The starting design is a 117-residue nanobody directed at a carboxypeptidase regulatory-like domain-containing protein from Photobacterium.

Starting design: QVQLVESGGGLVQSGDSLRLSCTASGRTSIIYFSGWYRQAPGKRRELVADISDTGSAVYADSVKGRFTISRDNTKDTVYLQMNSLKPEDTAVYYCNAKTENLEIQYWGKGTQVTVSS

Target, possibly one domain of the full protein: MLKLTGTMIAATVLLSSPVMADLNLDVTPQNEGAWVKVSENGAPASNVTITTNVPGTGSFTTDEHGRAYVTIASNRSGSVKFRAMDVEGNLAYKSALISKDK

Nothing here is measured in a lab: structures and outcomes alike are computed predictions. Numbering runs sequentially along each chain and follows no antibody scheme.

The binder lies across the target's strands and a neighboring loop. In CDR2, Asp50 forms a salt bridge with target Arg83, which the binder's Phe33, Ser56 and Val58 also contact. Binder residues 52 to 54 meet the target loop at Asn53. CDR1 rests against target Lys81, CDR3 against target Tyr93, and framework Leu47 against target Gly89 and Leu91. Each variant mutates the baseline, the best binder so far, and is compared with it.

## Variant 1: p.Ser52Glu

Problem: What does p.Ser52Glu, a longer, acidic side chain in CDR2, do?

Solution: The variant is expected to be a much weaker binder. Ser52 sits against target Asn53, whereas with glutamate the binder cannot be placed reliably. The site may have too little room, even for a charge that complements the basic target residues nearby.

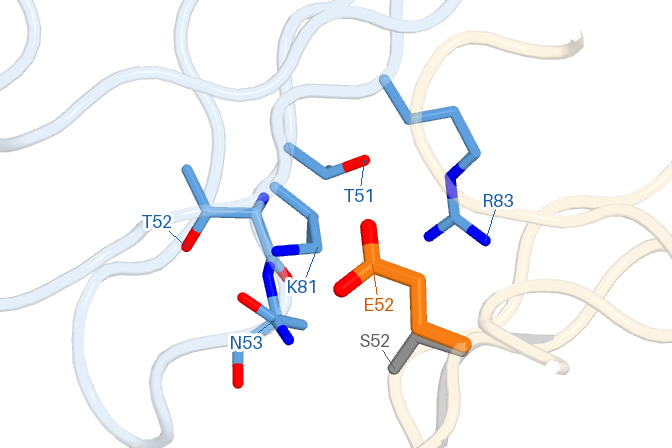
The p.Ser52Glu variant is laid onto the baseline pose, with the old side chain gray, the new one orange, and target residues including Asn53, Lys81 and Arg83 blue. The close-ups each come from a single predicted structure, whose polar contacts are dashed; some don't hold up in repeat predictions, and the text doesn't count them.

## Variant 2: p.Thr54His

Problem: How does an imidazole ring fare in CDR2 with p.Thr54His?

Solution: The mutation is computed to be unfavorable. Histidine keeps threonine's hydrogen bond to the backbone of target Asn53 and its contact with target Pro55, but no longer packs against that asparagine. The compact threonine seems to fit this loop better.

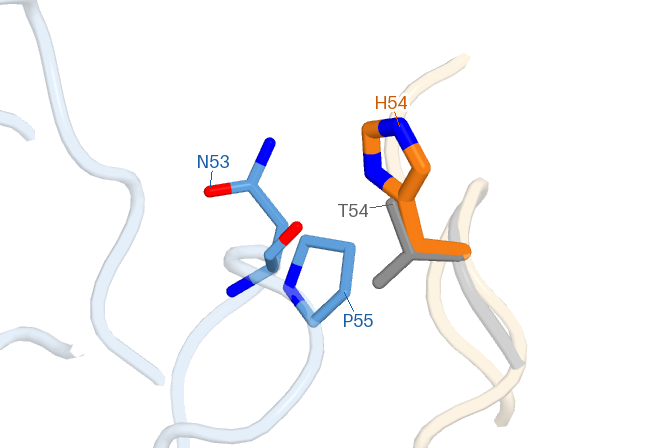
For p.Thr54His, the old binder is laid onto the new pose beside target Asn53 and Pro55.

## Variant 3: p.Tyr59Leu

Problem: What follows when p.Tyr59Leu makes an aromatic CDR2 residue aliphatic?

Solution: A weaker binder is expected. Both residues only graze target Met85, and binder Ser56 even gains a hydrogen bond to the backbone of target Thr52. The contacts do not explain the decline.

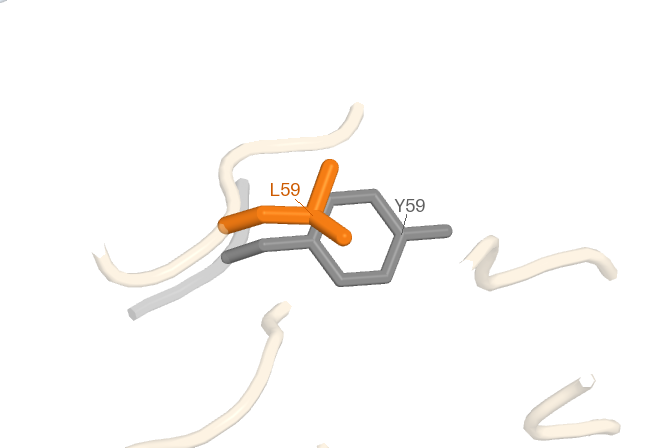
The site of p.Tyr59Leu has no target residue close enough to draw.

## Variant 4: p.Phe33Leu

Problem: In CDR1, p.Phe33Leu exchanges one hydrophobic side chain for another. What is the effect?

Solution: It is computed to be strongly unfavorable. Phe33 lies against target Lys81, Arg83 and Tyr93, and the leucine variant has no dependable binding pose. A flat ring probably covers these long and aromatic side chains in a way leucine cannot.

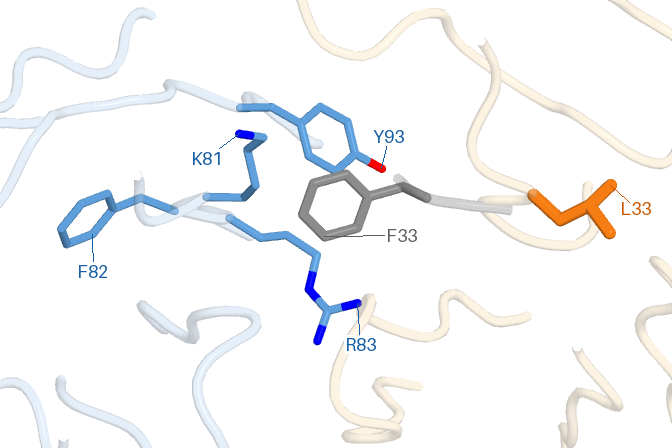
The p.Phe33Leu variant is overlaid on the baseline pose near target Lys81, Phe82, Arg83 and Tyr93.

## Variant 5: p.Gln105His

Problem: How does the design respond to p.Gln105His in CDR3?

Solution: This variant is expected to be a stronger binder and becomes the baseline. Neither glutamine nor histidine touches the target consistently, so the contacts leave the gain unexplained. An indirect effect on the shape of CDR3 is possible.

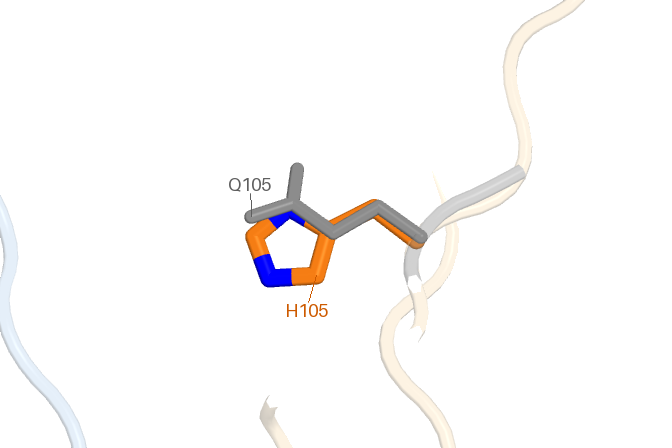
The p.Gln105His mutation is shown with no target residue within drawing range.

## Variant 6: p.Ser52His

Problem: What happens when p.Ser52His puts a mostly neutral ring into CDR2?

Solution: The change is computed to be highly unfavorable. Serine's fit against target Asn53 gives way to an uncertain placement of the whole binder. Since glutamate fares similarly, size is a likelier cause than charge.

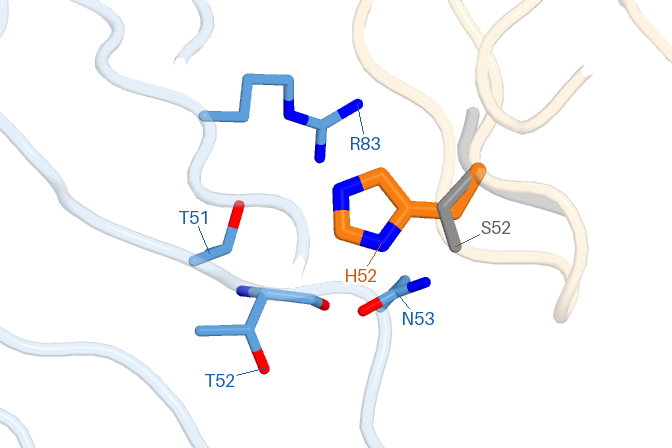
Target Thr51, Thr52, Asn53 and Arg83 are drawn around p.Ser52His.

## Variant 7: p.Asp50Tyr

Problem: With p.Asp50Tyr, a CDR2 carboxylate becomes a phenol. How does it compare?

Solution: The variant is expected to be a far weaker binder. Asp50 holds target Arg83 through a salt bridge and a backbone hydrogen bond, touches target Leu91 and hydrogen-bonds to target Tyr93. No reliable pose emerges with tyrosine, whose hydroxyl presumably cannot make up for the lost charge and added bulk.

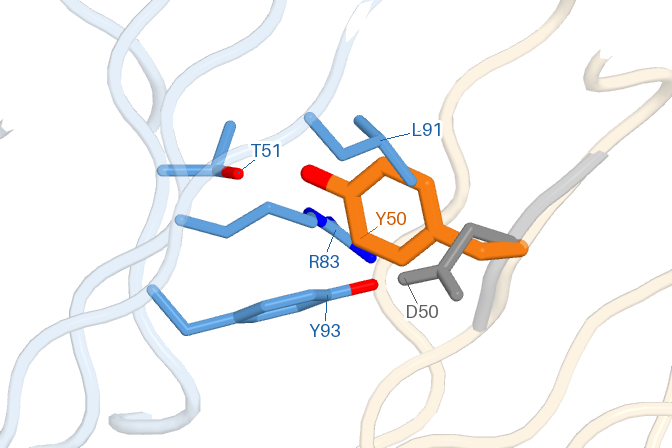
The p.Asp50Tyr variant is placed on the baseline pose with target Thr51, Arg83, Leu91 and Tyr93.

## Variant 8: p.Asp50Trp

Problem: What does an indole do at the same position, in p.Asp50Trp?

Solution: It too is computed to be strongly unfavorable, and the binding mode is unresolved. Tryptophan can stack on arginine in general, but here that seems no substitute for aspartate's charge pairing with target Arg83.

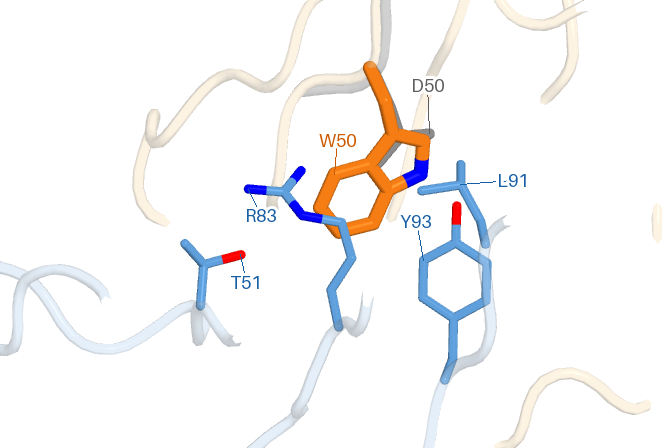
Overlaid on the baseline pose, p.Asp50Trp appears among target Thr51, Arg83, Leu91 and Tyr93.

## Variant 9: p.Val58Lys

Problem: How does p.Val58Lys, which adds a positive charge to CDR2, turn out?

Solution: A much weaker binder is expected. Val58 nestles against target Arg83 and Met85, while the lysine variant finds no convincing pose. Lysine may both spoil that compact hydrophobic fit and repel the arginine.

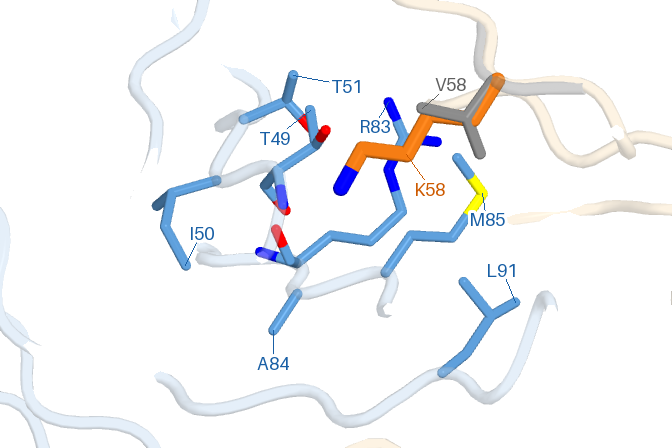
The p.Val58Lys variant is laid onto the baseline pose near target residues including Arg83, Met85 and Leu91.

## Variant 10: p.Phe33Val

Problem: What comes of p.Phe33Val, a short, branched side chain in CDR1?

Solution: The mutation is computed to be very unfavorable and leaves the binder's position uncertain. Valine probably cannot span target Lys81, Arg83 and Tyr93 as phenylalanine does. Together with the leucine result, this suggests that hydrophobicity alone is not enough.

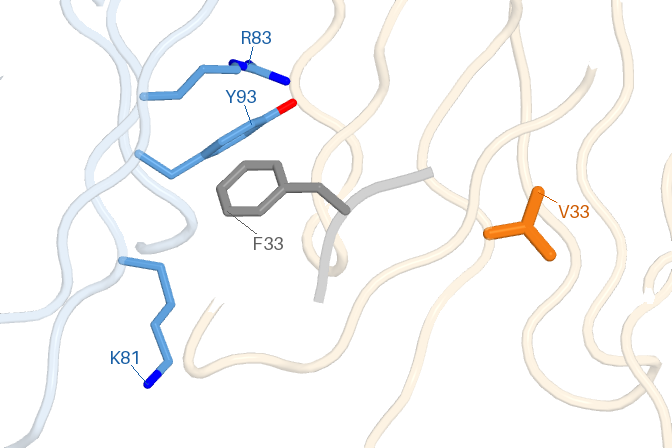
Target Lys81, Arg83 and Tyr93 frame p.Phe33Val, superimposed on the baseline pose.

## Variant 11: p.Asp50Phe

Problem: How does a wholly nonpolar ring fare in CDR2 with p.Asp50Phe?

Solution: This is expected to be a far weaker binder, with no trustworthy pose. Phenylalanine can supply neither the salt bridge to target Arg83 nor the hydrogen bond to target Tyr93. Every replacement tried here both removes charge and adds bulk, so the two causes cannot be separated.

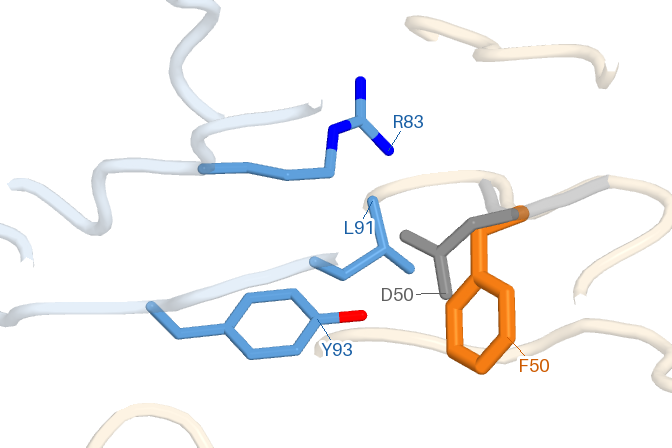
The p.Asp50Phe variant is set on the baseline pose beside target Arg83, Leu91 and Tyr93.

## Variant 12: p.Glu100Trp

Problem: In CDR3, p.Glu100Trp trades an acid for a large aromatic. What results?

Solution: The trade is computed to be strongly unfavorable. Both side chains merely brush target Lys81, so direct contacts do not account for the drop. Glutamate may offer longer-range attraction to that lysine, or tryptophan may disturb the loop.

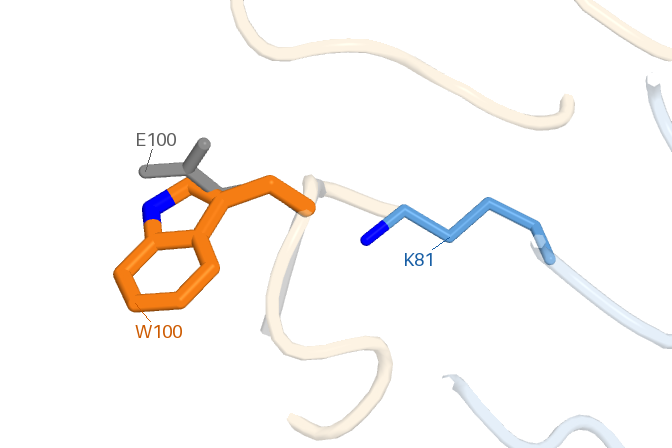
The p.Glu100Trp mutation is shown with target Lys81.

## Variant 13: p.Tyr32Lys

Problem: What is the effect of p.Tyr32Lys, a flexible, basic residue in CDR1?

Solution: The variant is expected to be a much weaker binder. Tyr32 rests on target Lys81, which the new lysine hardly reaches. Binder Glu100 gains a salt bridge to that target residue, but this does not compensate. Loss of the ring is a plausible cause, perhaps compounded by charge repulsion.

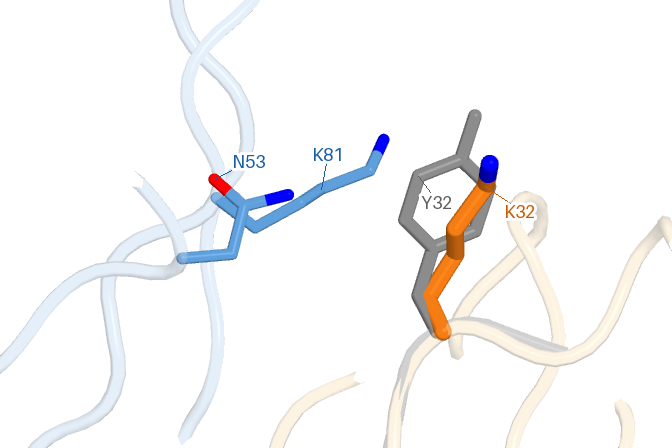
Target Asn53 and Lys81 are drawn beside p.Tyr32Lys.

## Variant 14: p.Ser56Gly

Problem: What happens when p.Ser56Gly removes a CDR2 side chain?

Solution: The mutation is computed to be about neutral and is not carried forward. Serine's side-chain hydrogen bond to target Arg83 disappears, while the bond from the binder's backbone remains. The hydroxyl appears dispensable, perhaps because water can satisfy the same groups about as well.

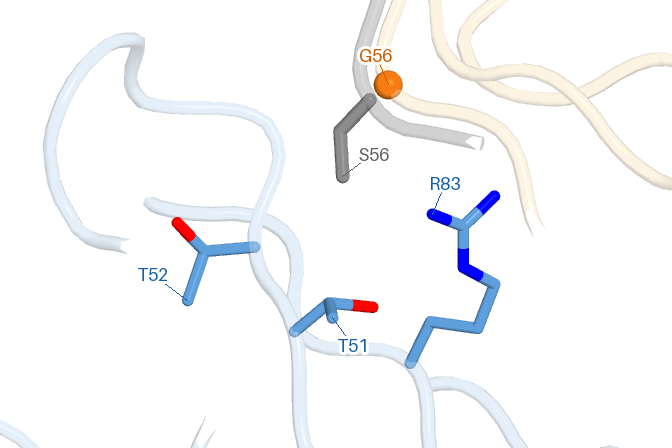
The p.Ser56Gly site appears with target Thr51, Thr52 and Arg83.

## Variant 15: p.Tyr32Gln

Problem: How does a neutral amide perform in CDR1 with p.Tyr32Gln?

Solution: A far weaker binder is expected. Glutamine still contacts target Lys81, and binder Ser56 gains a hydrogen bond to the backbone of target Thr52. However, binder Asp53 loses its hydrogen bond to target Asn53, and binder Leu102 leaves target Ser95. Since neutral and basic replacements both suffer, the tyrosine ring may help seat the wider interface.

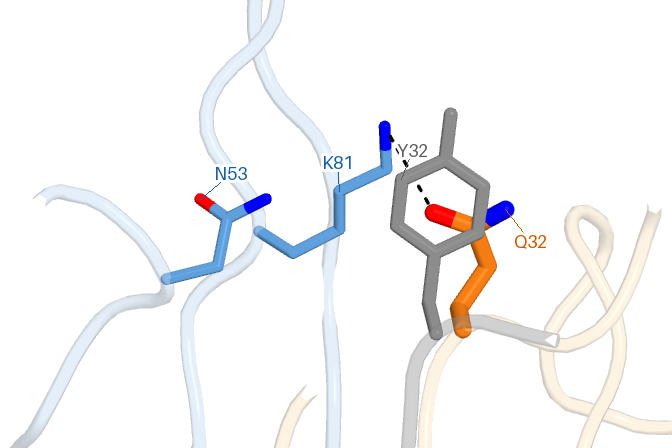
The p.Tyr32Gln mutation is drawn near target Asn53 and Lys81.

## Variant 16: p.Lys98His

Problem: In CDR3, p.Lys98His replaces a long basic chain with a ring. How does it compare?

Solution: It is computed to be favorable and joins p.Gln105His in the baseline. Both residues lie against target Tyr93, so the contact partner is unchanged. A shorter, largely uncharged side chain may better suit a target face that carries Lys81 and Arg83.

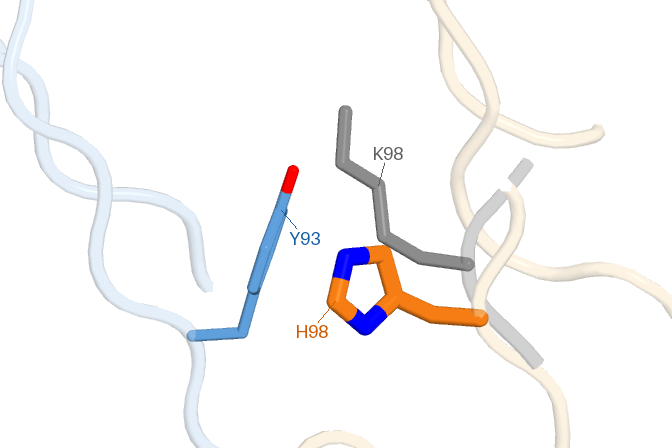
Target Tyr93 is shown next to p.Lys98His.

## Variant 17: p.His98Val

Problem: What does p.His98Val, a small aliphatic residue at the same position, do?

Solution: The variant is expected to bind about equally well, and the baseline keeps histidine. Valine maintains the contact with target Tyr93, which binder His105 now also touches. A ring at position 98 thus seems unnecessary, and shedding lysine's charge or length may be what matters.

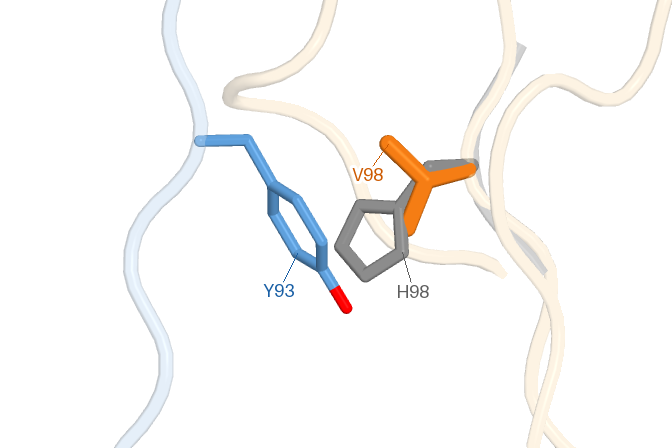
The p.His98Val mutation is drawn with target Tyr93.

## The resulting design and what the target wants

The best design carries p.Lys98His and p.Gln105His. It is expected to be a much stronger binder than the starting design, and its interface is predicted with confidence.

Final design: QVQLVESGGGLVQSGDSLRLSCTASGRTSIIYFSGWYRQAPGKRRELVADISDTGSAVYADSVKGRFTISRDNTKDTVYLQMNSLKPEDTAVYYCNAHTENLEIHYWGKGTQVTVSS

The starting contacts persist. In addition, binder Leu102 reaches target Lys94 and Ser95, and framework Arg44 meets target Pro18.

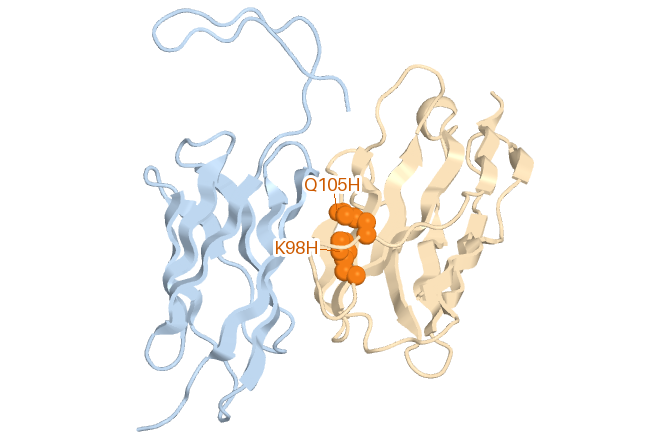
The final complex shows the target in pale blue and the binder in pale orange, with the p.Lys98His and p.Gln105His side chains as orange spheres.

The predictions favor a binder organized around target Arg83, Lys81 and Tyr93. It has a small acid at position 50 for the salt bridge, aromatic rings at 32 and 33 for broad packing, and a compact hydrophobic residue at 58. Against the target's Asn53 loop, they favor a small serine at binder position 52 and threonine at 54.

Binder position 56 can do without its side chain, and 98 does better with histidine or valine than with lysine. The binder's Tyr59, Glu100 and His105 are preferred to the alternatives tried despite little direct contact. The changes to avoid, by these predictions, are bulk at binder positions 50 and 52, tryptophan at 100, lysine at 58, and loss of either the Tyr32 or the Phe33 ring.